Client: The target is a UPF0033 domain-containing protein from Pseudomonadota.

Target sequence: MSALTEELDLTLYGCPMHYIKAREAIKNIALEQDIKLLVNTGNAVTEMLNSLRQDGQHCEITTEDVLTTTILVRRKR

Starting nanobody, numbered sequentially: QVQLQESGGGLVQAGGSLRLSCAASERTDGISAMGWFRQGPGKEREFAAAIIWVDDSTYYADSVKGRFTISRDNDKNTVYLQMNSLKPDDTAVYYCAARKGTGGRKPRRIPLDYYWGQGTQVTVSS

In silico complex, binder last:
Amino acid sequence: MSALTEELDLTLYGCPMHYIKAREAIKNIALEQDIKLLVNTGNAVTEMLNSLRQDGQHCEITTEDVLTTTILVRRKR
Amino acid sequence: QVQLQESGGGLVQAGGSLRLSCAASERTDGISAMGWFRQGPGKEREFAAAIIWVDDSTYYADSVKGRFTISRDNDKNTVYLQMNSLKPDDTAVYYCAARKGTGGRKPRRIPLDYYWGQGTQVTVSS
């Protein structure tokens, strides 16, 4: 067991593929575990947050760079 | 390894224009963004402009917004920076940069790979 959170780089994918990839990865972690998503800054982040929150997951932005935003997701469902 | 070759720099009078080009040495598979940074005399390297490869979204530093335009060639691994209304403060070495994505899980504590060109000098005289 590690306190380290795995990172998933989704910067090669646009909507909705970036969300589909994120959803698959979240289903493969245990409830209450975390994953970090690297997403292209801008509209892709908004769509990801909306979709994952609608799925019932807890999401928050942990870093924002000009081109890359990191979203911390805790699996709740 | 991605190798980047810049061209188009030079000396220009204030108010003038230049167009920079940057070509990647191989296919852009795995490149998630390309862009330009610049370093002026006595200053740190700063972001100027970038384009996101998957959707062509563009981003600009406030200092160049409205004057610089980044674009890319759909058929080639090339980005362009059109620089208009140049000012002496735009004098700098301009570096092309490419961000490489993994498309999947990445080891923690290893940042996304960035590749840098050698730079091209832009000098704007008053």

Consultant: All the structures here are computed, so every effect on binding is a prediction rather than a measurement.

Client: What happens with R to L at position 99 and G to L at position 104, both in the nanobody's CDR3?

Consultant: This candidate underperforms severely in silico, with no reliable bound arrangement. Originally, R99 touches target T11 and hydrogen-bonds to N40, T68 and the L67 backbone, while G104 pairs backbones with target D9. Leucine cannot supply arginine's side-chain hydrogen bonds and is bulkier than glycine, so either replacement could be responsible.

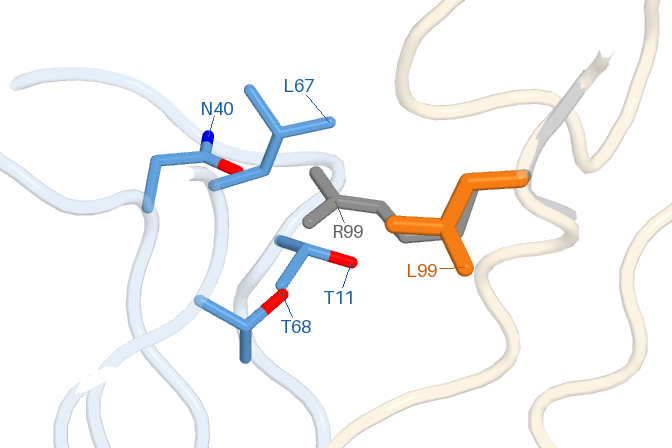
R to L at position 99, overlaid on the earlier pose near target T11, N40, L67 and T68, with the old side chain gray, the new orange and the target blue. The close-ups each come from a single predicted structure, whose polar contacts are dashed; only those that persist from model to model count as bonds in the text.

Client: And A to R at position 50, in CDR2?

Consultant: Predicted affinity rises, making this the template, the design that later candidates build on and are compared with. Alanine only rests against target L67. Arginine keeps that contact and reaches the backbones of target T41 and V66 with hydrogen bonds. Binder Y114 also engages target D65, L67 and T68. These gains probably outweigh the losses, which include binder Y59's bond to target T41.

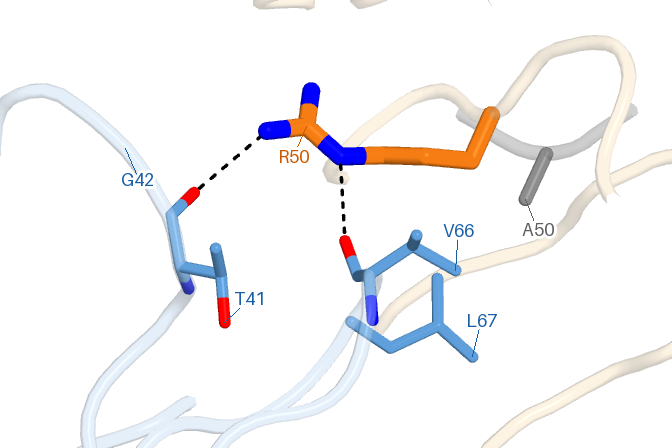
A to R at position 50, with target T41, G42, V66 and L67.

Client: What about P to V at position 107 with Y to S at position 114, in CDR3?

Consultant: The pair is predicted to bind more weakly. Valine, unlike proline, has a backbone NH, and it gains a backbone bond with target E7. Serine, however, loses tyrosine's hold on target D65, L67 and T68. That loss may dominate, though the effects are not separated.

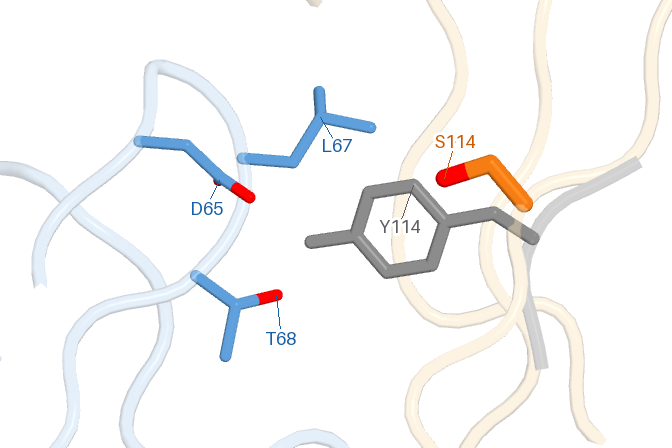
Y to S at position 114, with target D65, L67 and T68.

Client: Suppose CDR3 takes G to A at position 101 and G to P at position 103?

Consultant: This outperforms the template in silico, and both replacements carry forward. A101 settles against target L12, where glycine only grazed D9 and T11. P103 has no lasting contact, while binder R99 shifts to form a salt bridge with target D9. Replacing flexible glycines may steady the loop, but neither replacement can be credited alone.

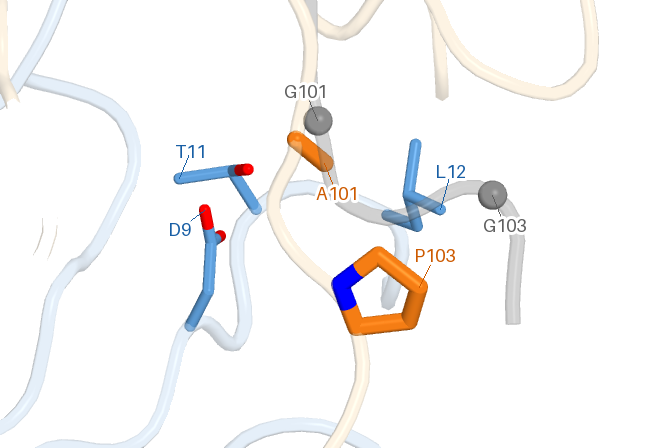
G to A at position 101 and G to P at position 103, with target D9, T11 and L12.

Client: How about R to E at position 99 with Y to W at position 114?

Consultant: Predicted binding is sharply reduced, and no dependable complex emerges. Glutamate would put a negative charge where arginine pairs with acidic target D9. Tryptophan lacks the hydroxyl with which tyrosine can bond to target D65. Either could contribute.

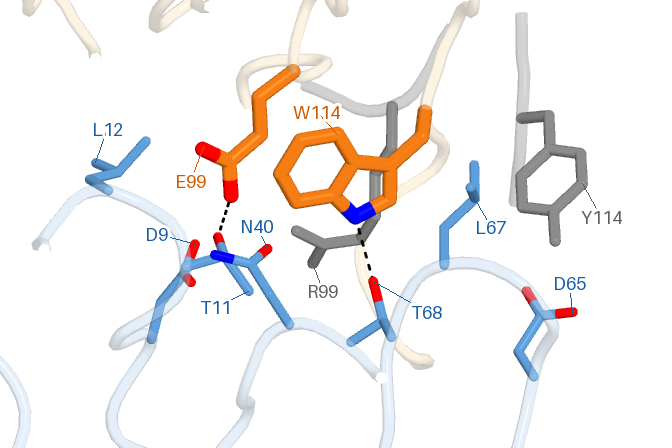
R to E at position 99 and Y to W at position 114, with target D9, T11, L12, N40, D65, L67 and T68.

Client: And Y to H at position 114 alone?

Consultant: Predicted affinity falls. Histidine still lies against target L67, but the hydrogen bond to D65 disappears. The shorter side chain probably cannot reach both.

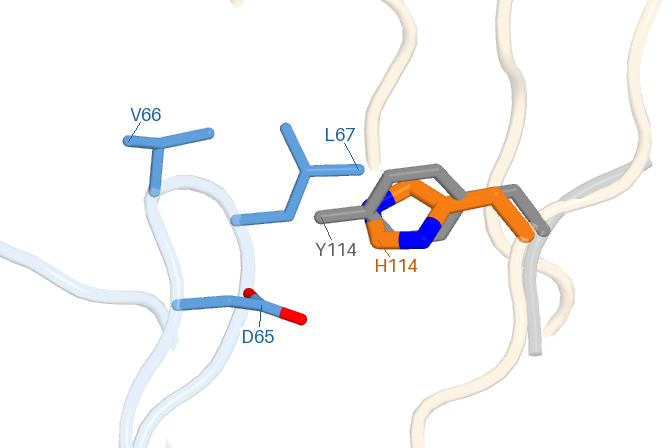
Y to H at position 114, with target D65, V66 and L67.

Client: What does A to V at position 33, in CDR1, do?

Consultant: It underperforms in silico. Both side chains touch target L67, but binder R50 loses its bond to the target V66 backbone, and binder R99 its bond to target T68. The branched valine may crowd these neighbors.

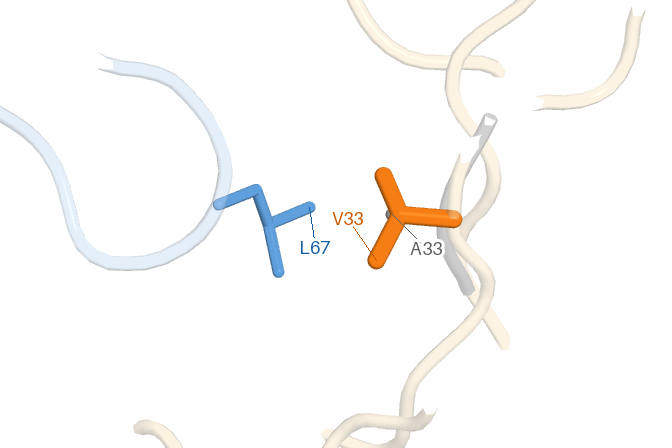
A to V at position 33, with target L67.

Client: Next door, S to A at position 32?

Consultant: Predicted binding is essentially unchanged, so the template stays. Alanine meets target T11 as serine does, suggesting the hydroxyl is dispensable.

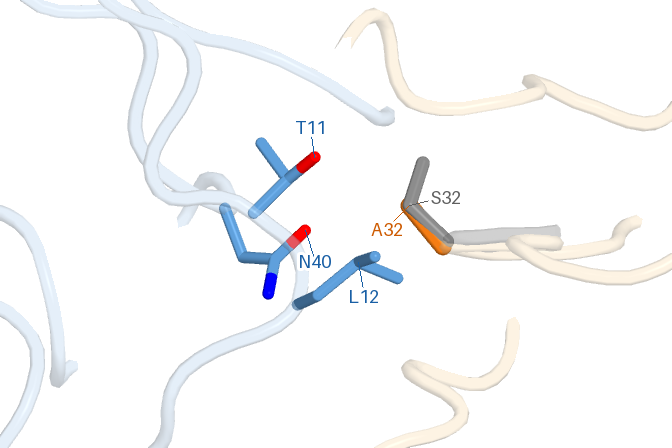
S to A at position 32, with target T11, L12 and N40.

Client: What about I to F at position 110, in CDR3?

Consultant: The candidate is predicted to bind more weakly. Isoleucine nestles against target strand residues E7, L8, D9 and L38, and its backbone bonds to E7. Phenylalanine maintains none of this, perhaps because its broad ring fits poorly there.

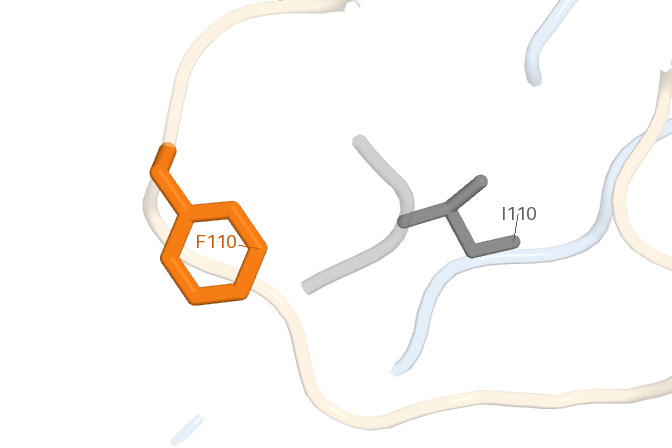
I to F at position 110, with the old binder overlaid on the new pose and no target residue near enough to draw.

Client: And S to D at position 32 with I to L at position 110?

Consultant: Predicted affinity falls steeply, leaving no trustworthy pose. Aspartate brings charge to the contact with target T11, while leucine branches differently from the isoleucine fitted against target E7, L8, D9 and L38. The cause could be either or both.

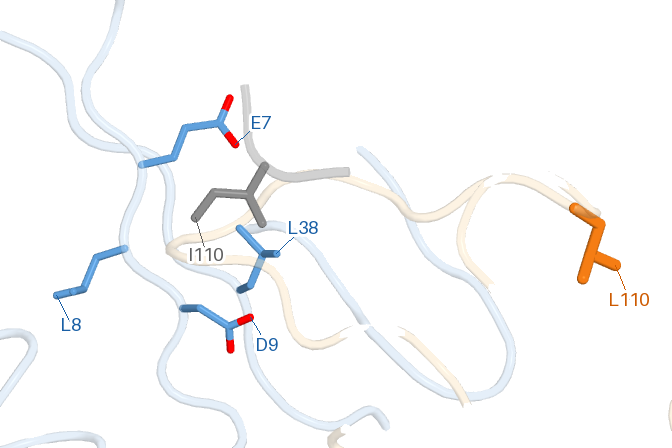
I to L at position 110, overlaid on the earlier pose near target E7, L8, D9 and L38.

Client: How does V to W at position 54, in CDR2, fare?

Consultant: Predicted binding is reduced. Valine sits against the target loop at L12, Y13 and G14. Tryptophan keeps Y13 and G14 but loses L12, so a compact side chain seems to suit this loop better.

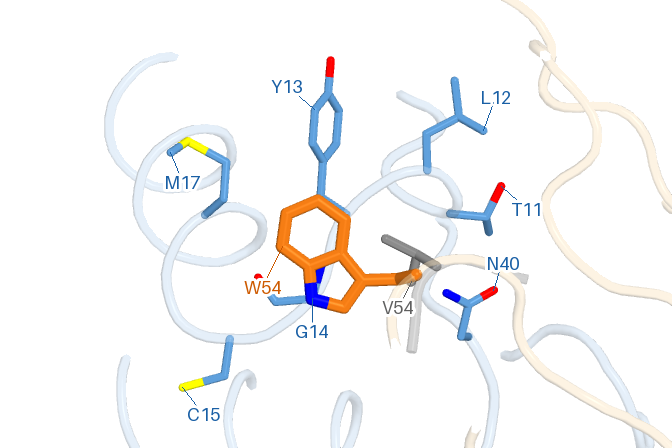
V to W at position 54, with target T11, L12, Y13, G14, C15, M17 and N40.

Client: What about P to R at position 107?

Consultant: It performs about the same in silico and is not kept. Both residues only skim the target around L4, T5 and E6, and the added positive charge finds no salt bridge.

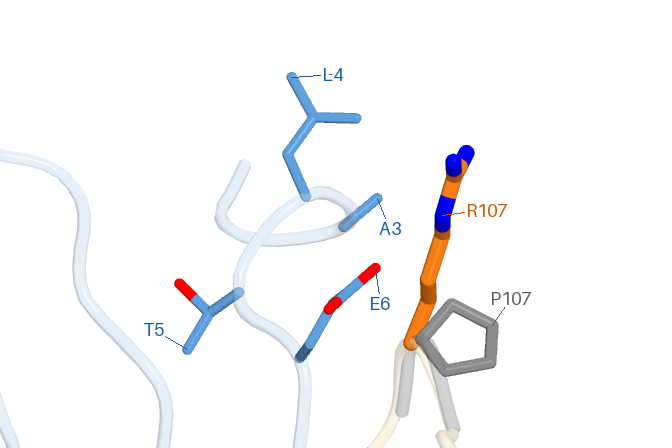
P to R at position 107, with target A3, L4, T5 and E6.

Client: And G to S at position 30, in CDR1?

Consultant: Predicted affinity holds about level, and glycine stays. Either residue merely brushes target L12, which suggests a peripheral position.

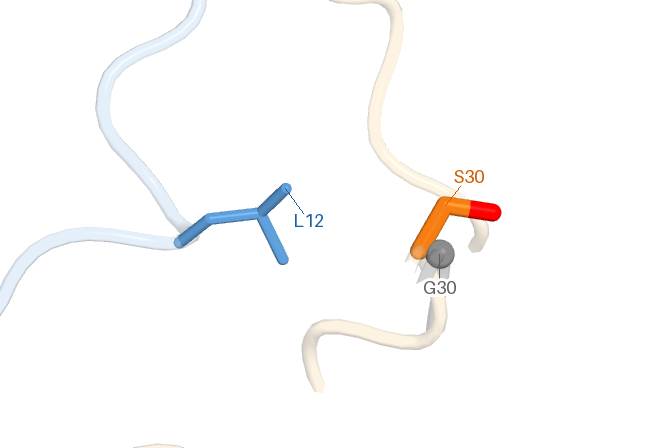
G to S at position 30, with target L12.

Client: What comes of R to Y at position 108, in CDR3?

Consultant: Predicted binding is improved, and this becomes the template. Tyrosine, like arginine, makes only glancing contact with target E7, so the contacts do not explain the gain.

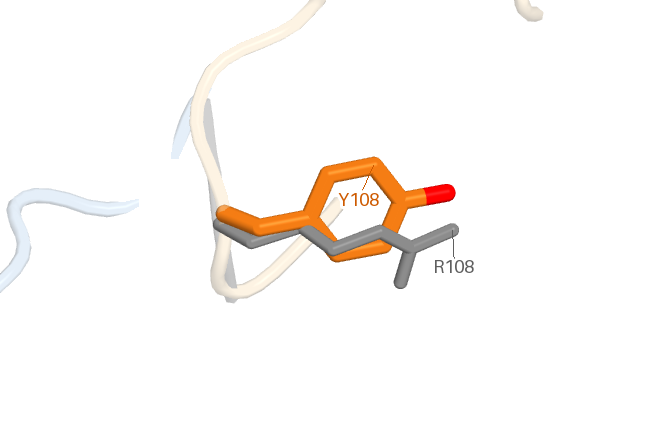
R to Y at position 108, with no target residue near enough to draw.

Client: How about R to K at position 99?

Consultant: Lysine underperforms in silico. It preserves the salt bridge with target D9 but loses arginine's hydrogen bonds to T11 and T68. Charge alone appears insufficient: arginine's broad guanidinium group can serve several partners at once.

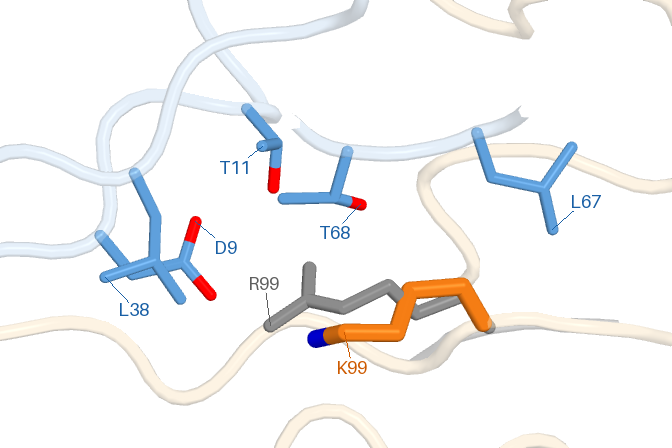
R to K at position 99, with target D9, T11, L38, L67 and T68.

Client: And R to Y at position 50?

Consultant: Predicted affinity falls. Tyrosine retains the bonds to the target T41 and V66 backbones and the contact with L67, and even adds contact with V66. The contacts leave this drop unexplained.

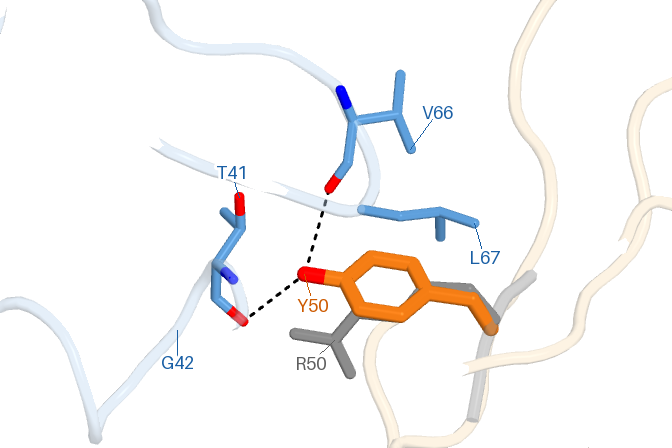
R to Y at position 50, with target T41, G42, V66 and L67.

Client: What about G to L at position 104 by itself?

Consultant: It is predicted to bind far more weakly. Glycine lies lightly along target E7, L8 and D9, whereas leucine makes no stable contact, and binder L112 loses target T68. The loop may need glycine's small size or backbone freedom. This replacement could also account for the first candidate's result.

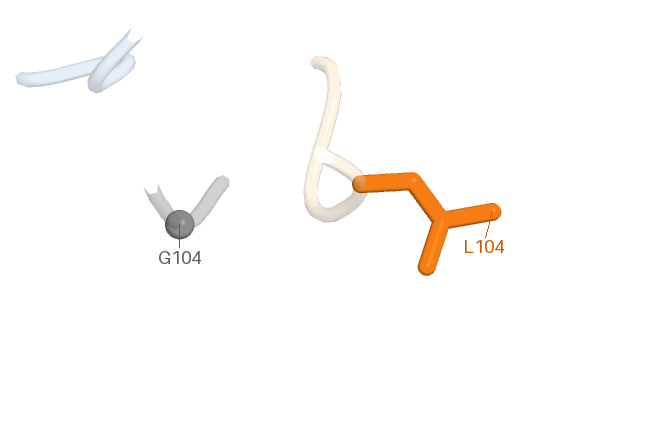
G to L at position 104, with the old binder overlaid on the new pose and no target residue near enough to draw.

Client: And R to Y at position 99 with L to G at position 112, in CDR3?

Consultant: Predicted binding is greatly reduced. Tyrosine hydrogen-bonds to target D9 and touches T11, L38 and T68, but cannot form the salt bridge. Glycine gives up leucine's packing against target L38, T63 and T68, and binder I110 loses target E7 and D9. Both replacements plausibly loosen CDR3, in unknown shares.

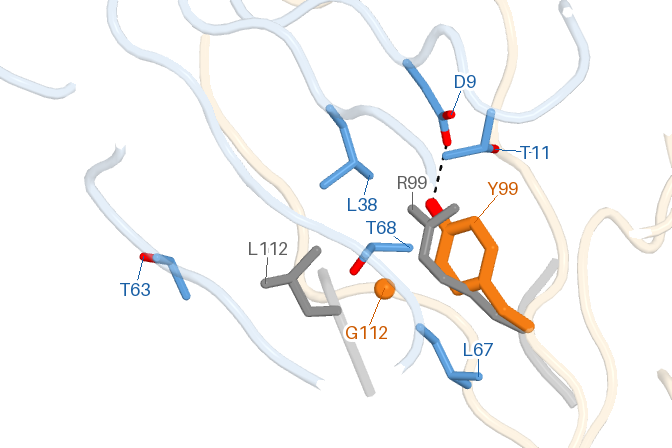
R to Y at position 99 and L to G at position 112, with target D9, T11, L38, T63, L67 and T68.

Client: Which design comes out best overall?

Consultant: The one combining A to R at position 50, G to A at position 101, G to P at position 103 and R to Y at position 108. It is predicted to bind far more tightly than the starting nanobody, with a confidently modeled interface.

Its sequence is: QVQLQESGGGLVQAGGSLRLSCAASERTDGISAMGWFRQGPGKEREFAARIIWVDDSTYYADSVKGRFTISRDNDKNTVYLQMNSLKPDDTAVYYCAARKATPGRKPYRIPLDYYWGQGTQVTVSS

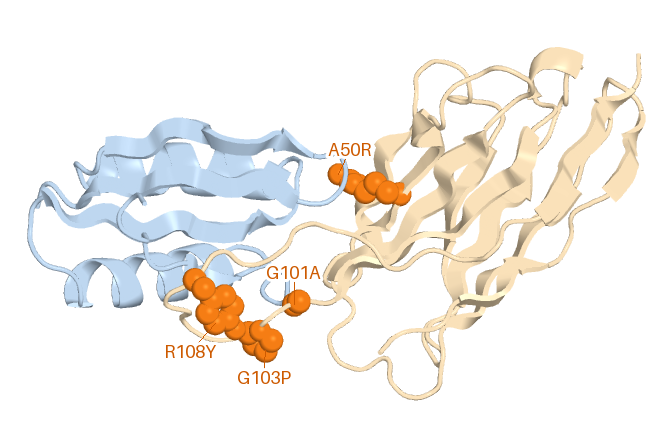
The whole final complex, with the target pale blue, the binder pale orange and side chains that differ from the start as orange spheres.

Client: So what does this target want from a binder?

Consultant: The predictions favor a CDR3 fitted along the target's acidic E6 to D9 stretch. Binder R105 pairs with target E6, binder R99 links target D9, T11 and T68, and the backbones of binder T102, K106 and I110 add hydrogen bonds. Aliphatic side chains at binder positions 110 and 112 cover target L38.

Around target D65, V66 and L67, the models favor arginine at binder position 50 for backbone bonds, tyrosine at 114 to reach D65, and a small alanine at 33, with framework F37 and F47 against V66. Target L12 suits compact partners, binder V54 and A101. Binder P103 and Y108 belong to the favored design without a clear contact role, while positions 30, 32 and 107 tolerate the single replacements tried.

The predictions argue against extra bulk at binder positions 33, 54, 110 and especially 104, against shortening Y114, and against giving up arginine at 50 or 99, even for lysine at 99.